Q: A loop glutamate, distant in sequence from the rest of the site, joins a helix, a second loop and a strand on this face of elongation factor 1-beta from a Thermoprotei archaeon. What suits a nanobody here?

The target: MSGGRVLVVVKVYPESPEVSIEDLIERIKSVLPQNISLEKSEIEEIGFGIKILRAYIVMPEEYEGGTSDIENKLLSTEGVSQIEIEYVTRLPS

The starting nanobody: QVQLVESGGGLVQPGGSLRLSCAASGIIFSLSSAGWYRQAPGKQRELVARSFADGSITYADSVKGRFTISRDNDKSTVYLQMNSLKPEDTAVYYCNIKYPNLSRRRAEYSWGQGTQVTVSS

The two are predicted to dock like this:
Amino acid sequence: MSGGRVLVVVKVYPESPEVSIEDLIERIKSVLPQNISLEKSEIEEIGFGIKILRAYIVMPEEYEGGTSDIENKLLSTEGVSQIEIEYVTRLPS
Amino acid sequence: QVQLVESGGGLVQPGGSLRLSCAASGIIFSLSSAGWYRQAPGKQRELVARSFADGSITYADSVKGRFTISRDNDKSTVYLQMNSLKPEDTAVYYCNIKYPNLSRRRAEYSWGQGTQVTVSS
């Protein structure tokens, strides 16, 4: 029936300070497949007014392409310059 | 490795039409943002049109209504249909693609070599 789920926590770096984090959140939601969800978003200020997005993404454990597919989709998002996987963990089923 | 092959430039009379093509290899084209820039002698390179991975499109004001950007993800190609060409459109046109580079965890850009478009009587 339902398989295991995986939480991927990823830092998303905007291309410039003018990129709205709120816009990034909406764009990310639009590039993710229906069976993958952005469950939580946090804004991290890393100094001098520079903000990054910490995204909590939940996906099926058996998702084809694994985290690499999600990473590619995030990097394809308008306004994103770089990502950093913070951690990946299996969620209780 | 990323490779871009541009084609379609040339000499045309005012009011004429040209279609530029830029075929990309070595990237996941459906995840890329692809567009056209141009540079006339003595001027800075400027955006002409860009097609984004989410399907949105941007045009420079000077070409709206005359130029149409399109893409074919199956052929990994972006096109620029240029109609009602004017002498002011004379420039070298460059294809530019922004794409994911997963090994570096970064979005990266690649430029074509450029193709000359000349509009003169």

A: Every structure and outcome here comes from a computational model, so each is a plausible prediction that no measurement has checked. Numbering runs sequentially along each chain, without an antibody scheme. Each step starts from, and is compared with, the parent sequence, meaning the best design so far.

Q: In the binder's CDR3, R106 rests against target Q82, and Y109 hydrogen-bonds to that glutamate, target E15. What do R106→V and Y109→S do?

A: They give a poorer predicted binder. Valine still meets target Q82, but serine makes no lasting contact, probably being too short to reach target E15.

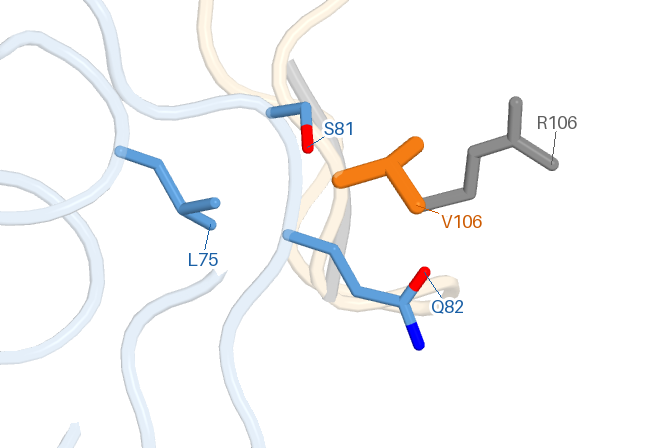
R106→V beside target S81 and Q82, with the old side chain gray, the new one orange and target residues blue. The close-ups each come from a single predicted structure, whose polar contacts are dashed; the text goes by what most predictions agree on, which may be fewer bonds.

Q: Binder A53 grazes target S76, while A107 lies against target S81 and hydrogen-bonds to it, backbone to backbone. What about A53→L with A107→I?

A: The pair is computed to be strongly unfavorable, and no reliable binding position emerges. Added bulk may keep the backbones apart, though either replacement could be responsible.

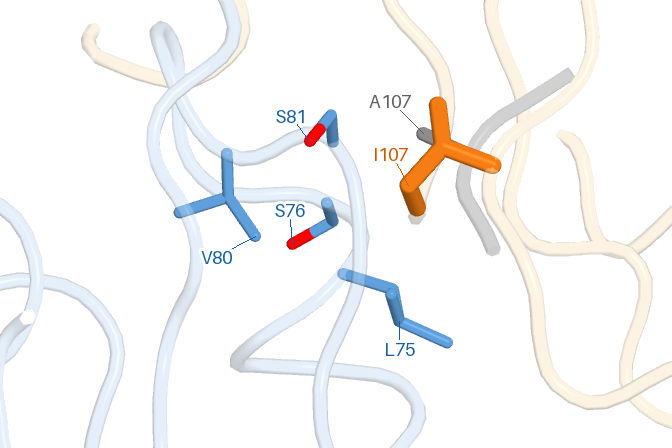
A107→I overlaid on the parent's pose, near target V80 and S81.

Q: Binder F52 leans on target E78. K98 forms a salt bridge with target E15 and hydrogen-bonds to target V80's backbone. How do F52→P and K98→R fare?

A: They are expected to reduce affinity sharply, leaving the binder's placement uncertain. Arginine preserves the charge, while proline might distort CDR2, but this step cannot separate them.

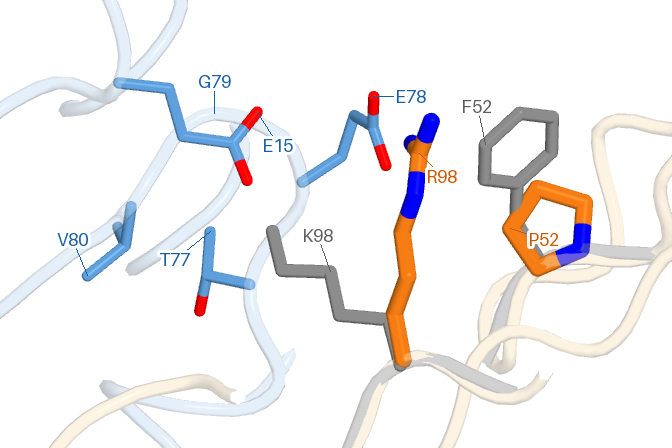
K98→R and F52→P overlaid on the parent's pose, near target E15, E78 and V80.

Q: Binder I28 brushes target N72. R105 pairs with the charge of target E71 and meets target I83 through packing and a backbone hydrogen bond. What follows from I28→D and R105→K?

A: A better predicted binder, which becomes the parent sequence. K105 keeps those contacts, and D28 has no steady partner. Elsewhere, binder L31 gains a backbone hydrogen bond to target S76, and L102 reaches target N72. The loops may settle more closely, through either replacement.

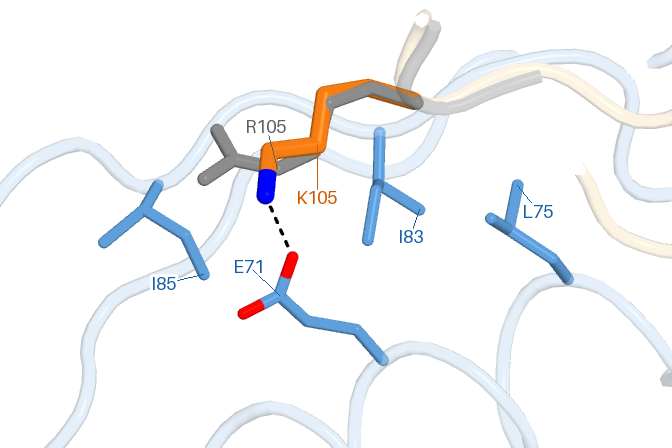
R105→K beside target E71 and I83.

Q: Binder N101 skims target L75, with F52 on target E78 and A107 paired with target S81. Suppose we combine F52→Y, N101→I and A107→D?

A: That is computed to be highly unfavorable, with no dependable arrangement of the complex. Aspartate may fit badly where the backbones meet, although its effect is not isolated.

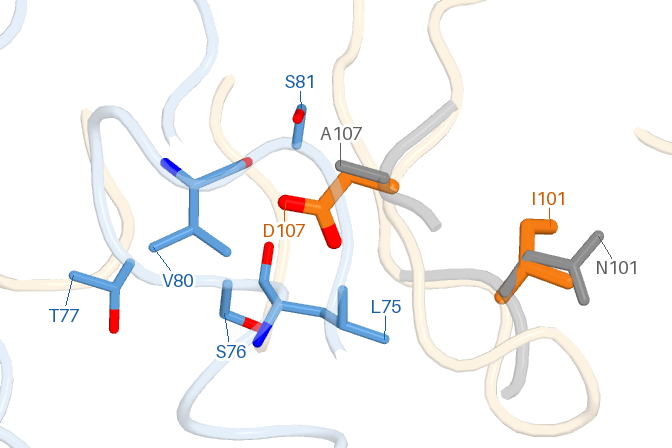
A107→D and N101→I overlaid on the parent's pose, near target L75 and S81.

Q: And F52→Y with N101→D and L102→S, where the leucine lies along target S68, E71 and N72?

A: Predicted affinity is about unchanged, so the parent sequence stays. Y52 and D101 contact the target as their predecessors do, S102 only skims the helix, and L31 loses its bond to target S76, while K105 adds packing against target E71. Since Y52 is tolerated here, the previous step's trouble probably lies with I101 or D107.

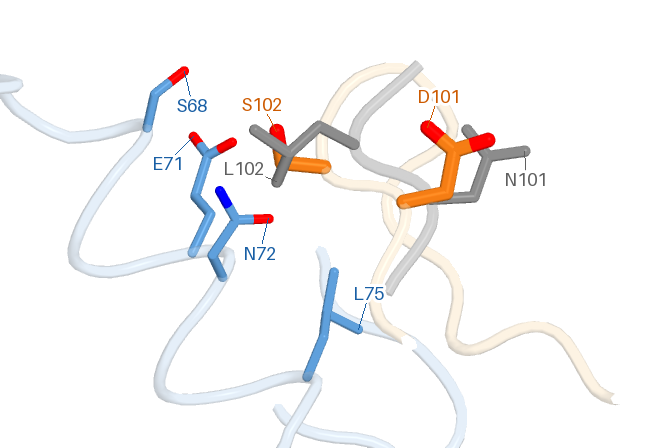
L102→S and N101→D beside target S68, E71, N72 and L75.

Q: Binder L31 touches target N72 and bonds to target S76, while Y109 bonds to target E15. What of L31→F and Y109→F?

A: They are computed to be roughly neutral and are not kept. F31 still covers target N72, but both hydrogen bonds disappear. Neither seems essential, though new packing of K105 against target E71 may compensate.

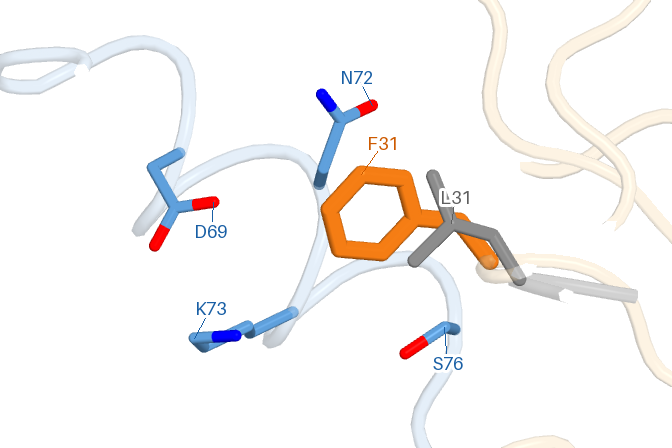
L31→F beside target N72 and S76.

Q: Binder L31 and L102 sit on the target helix, and K98 engages target E15 and V80. What happens with L31→Y, K98→I and L102→G?

A: This is a far poorer predicted binder, with no convincing pose. Isoleucine cannot form the salt bridge, and glycine may loosen CDR3, so several causes are plausible.

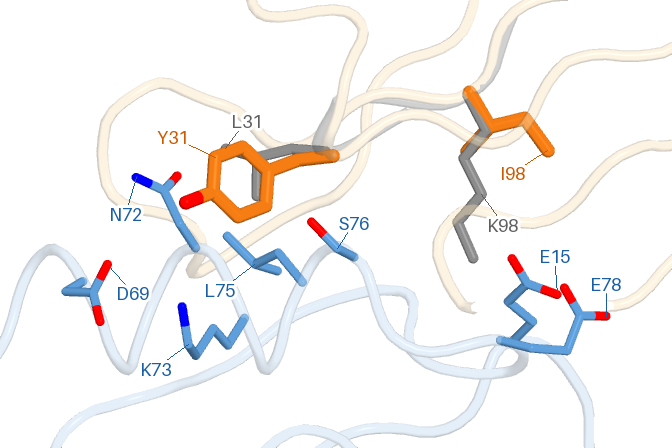
K98→I and L31→Y overlaid on the parent's pose, near target E15, N72 and S76.

Q: Along the target strand, binder K105 meets I83, R106 touches and hydrogen-bonds to Q82, and A107 meets S81. How about K105→R, R106→K and A107→G?

A: Together they are expected to reduce affinity greatly. The backbone bonds and the bridge to target E71 survive, but packing against target I83 and S81 goes, as does the bond to target Q82. Backbone pairing apparently needs support from side chains.

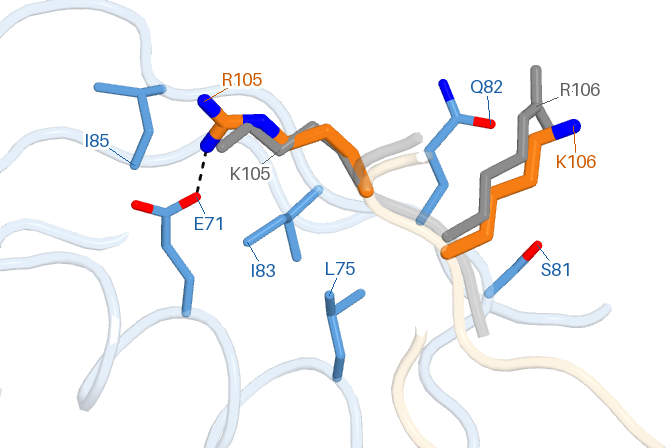
K105→R and R106→K beside target E71, Q82 and I83.

Q: Consider L31→N, F52→Y and K98→R. The old residues contact target N72 and S76, target E78, and target E15 and V80, respectively.

A: The combination is computed to be favorable, and all three enter the parent sequence. R98 keeps the salt bridge and hydrogen-bonds to the backbones of target L75, T77 and V80. Y52 stays on target E78, N31 retains the bond to target S76, and D28 gains one to target N72, although L102 and A107 lose some packing. Arginine's several donors plausibly suit this cluster of carbonyls, but it cannot take sole credit.

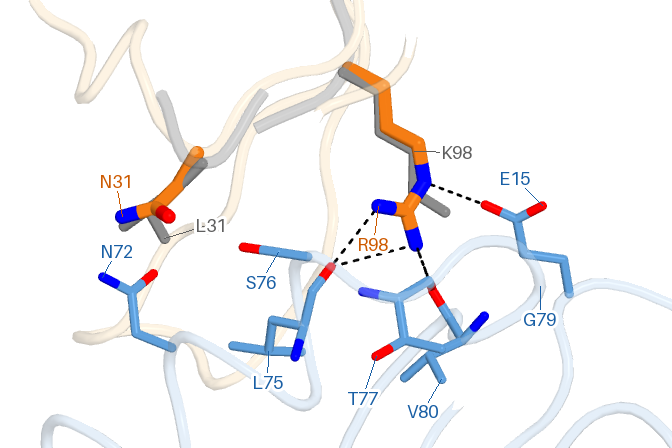
K98→R and L31→N beside target E15, L75, S76, T77 and V80.

Q: With binder R98 in that network and R106 against target Q82, what do R98→K and R106→W bring?

A: A much poorer predicted binder. Lysine keeps the salt bridge but misses target L75's backbone, and D28 lets go of target N72. Tryptophan still touches target Q82. The thinner network may matter, as may the added bulk or lost charge at binder position 106.

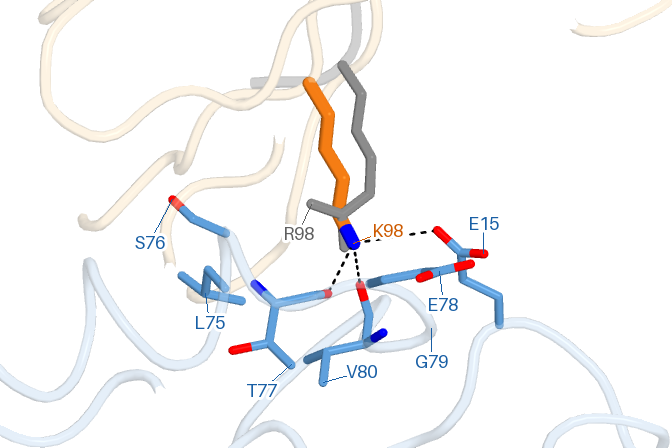
R98→K beside target E15, L75, T77 and V80.

Q: Binder A53 now has no stable contact, and P100 rests on target L75. What about A53→V and P100→V?

A: They are expected to enhance affinity, and both join the parent sequence. V100 covers target L75 and S76, while V53 just reaches target S76. D28 and N31 lose their hydrogen bonds to the target, so a snugger fit against the helix may outweigh those bonds.

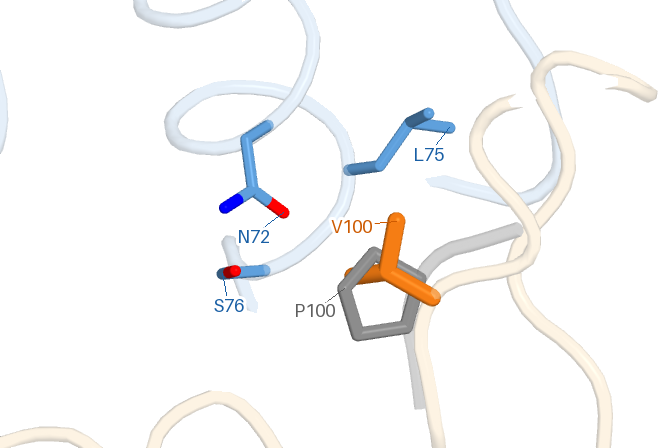
P100→V beside target N72, L75 and S76.

Q: Binder S33 lightly touches target E78, and R98 links target E15 with the backbone cluster. How do S33→Y and R98→F compare?

A: They are computed to be very unfavorable, and the binder cannot be placed with confidence. Phenylalanine offers neither charge nor side-chain donors, and tyrosine might crowd the target loop.

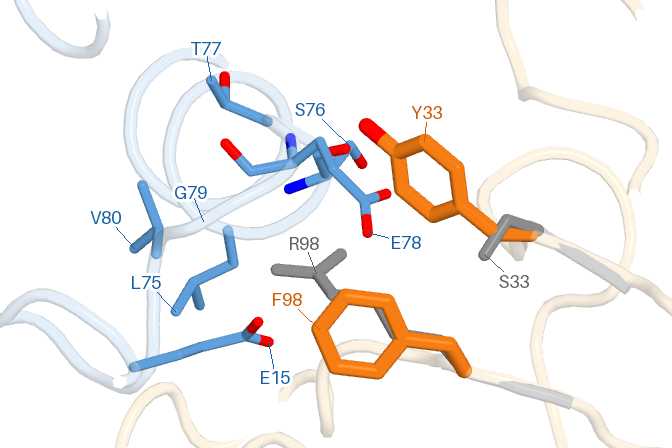
R98→F and S33→Y overlaid on the parent's pose, near target E15 and E78.

Q: Binder Y52 lies on target E78, V53 grazes target S76, and Y109 touches and bonds to target E15. What comes of Y52→H, V53→I and Y109→G?

A: The variant is a far poorer predicted binder, without a trustworthy pose. Lost aromatic surface or crowding at binder position 53 could each contribute.

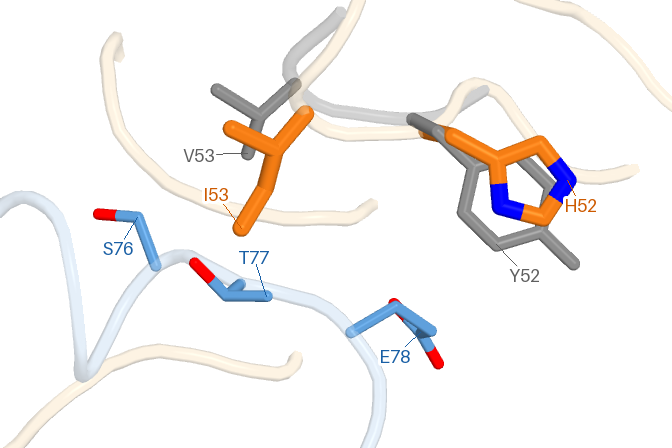
Y52→H and V53→I overlaid on the parent's pose, near target S76, T77 and E78.

Q: Binder N31 only brushes target N72 and S76. What if N31→S accompanies Y52→P, replacing the ring on target E78?

A: That is expected to reduce affinity. Yet S31 hydrogen-bonds to target N72, P52 still meets target E78, and binder R50 gains a salt bridge to that glutamate. The contacts do not explain the decline; proline may strain CDR2.

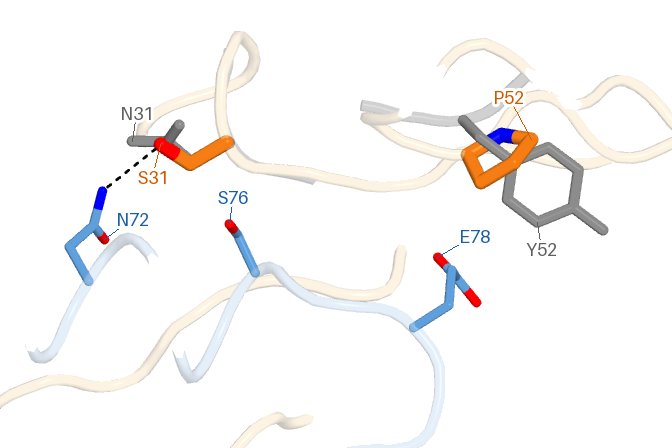
N31→S and Y52→P beside target N72, S76 and E78.

Q: Binder N31 skims the helix, V100 covers target L75 and S76, and K105 holds target E71 and I83. What about N31→T, V100→I and K105→R?

A: These are computed to be strongly unfavorable. The contacts persist, and R105 even adds packing against target E71 and I85, so they offer no clear explanation.

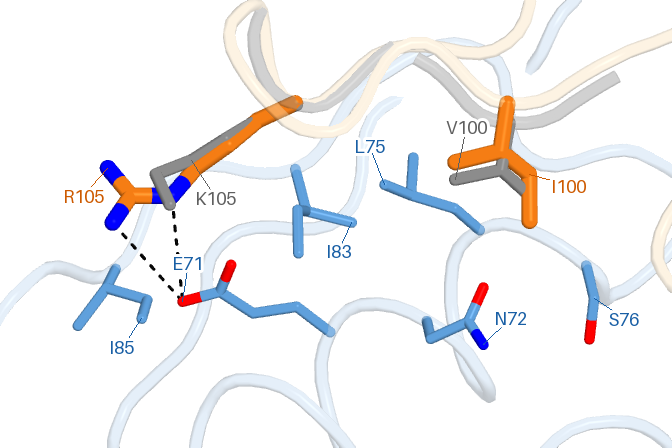
K105→R and V100→I beside target E71, L75, S76, I83 and I85.

Q: And K105→I with R106→Y, where the old residues bridge to target E71 and lean on target Q82?

A: They are expected to reduce affinity substantially, and no well-defined complex appears. Removing two positive charges, including the partner of target E71, is a likely cause.

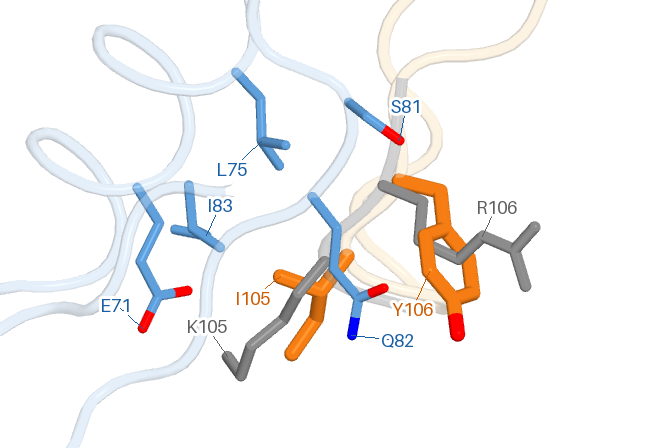
K105→I and R106→Y overlaid on the parent's pose, near target E71, Q82 and I83.

Q: Which design comes out best overall?

A: The one carrying I28→D, L31→N, F52→Y, A53→V, K98→R, P100→V and R105→K. It is a far better predicted binder than the start, with a confidently modelled interface.

Its sequence: QVQLVESGGGLVQPGGSLRLSCAASGIDFSNSSAGWYRQAPGKQRELVARSYVDGSITYADSVKGRFTISRDNDKSTVYLQMNSLKPEDTAVYYCNIRYVNLSRKRAEYSWGQGTQVTVSS

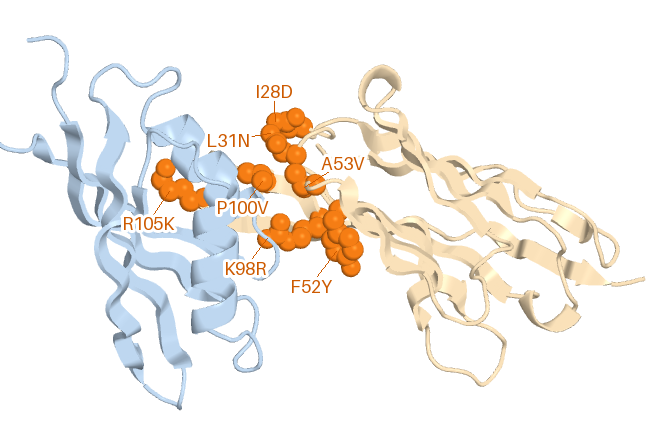
The whole final complex, with the target pale blue, the binder pale orange and side chains that differ from the start as orange spheres.

Q: What does this target want from a binder?

A: The predictions favor a CDR3 with two positive anchors: arginine at 98 for target E15 and the backbones of target L75, T77 and V80, and lysine at 105 for target E71. They favor backbone pairing with the target strand through binder K105 and a small A107, with R106 on target Q82. Binder V100 and L102 supply modest hydrophobic packing on the helix, while Y52 and Y109 lie against target E78 and E15. Binder positions 31 and 102 look more forgiving.

The predictions disfavor designs that remove either positive anchor, replace A107 or R106, put proline at 52 or strip the ring from 109. Because every replacement comes alongside others, each of these preferences remains an inference.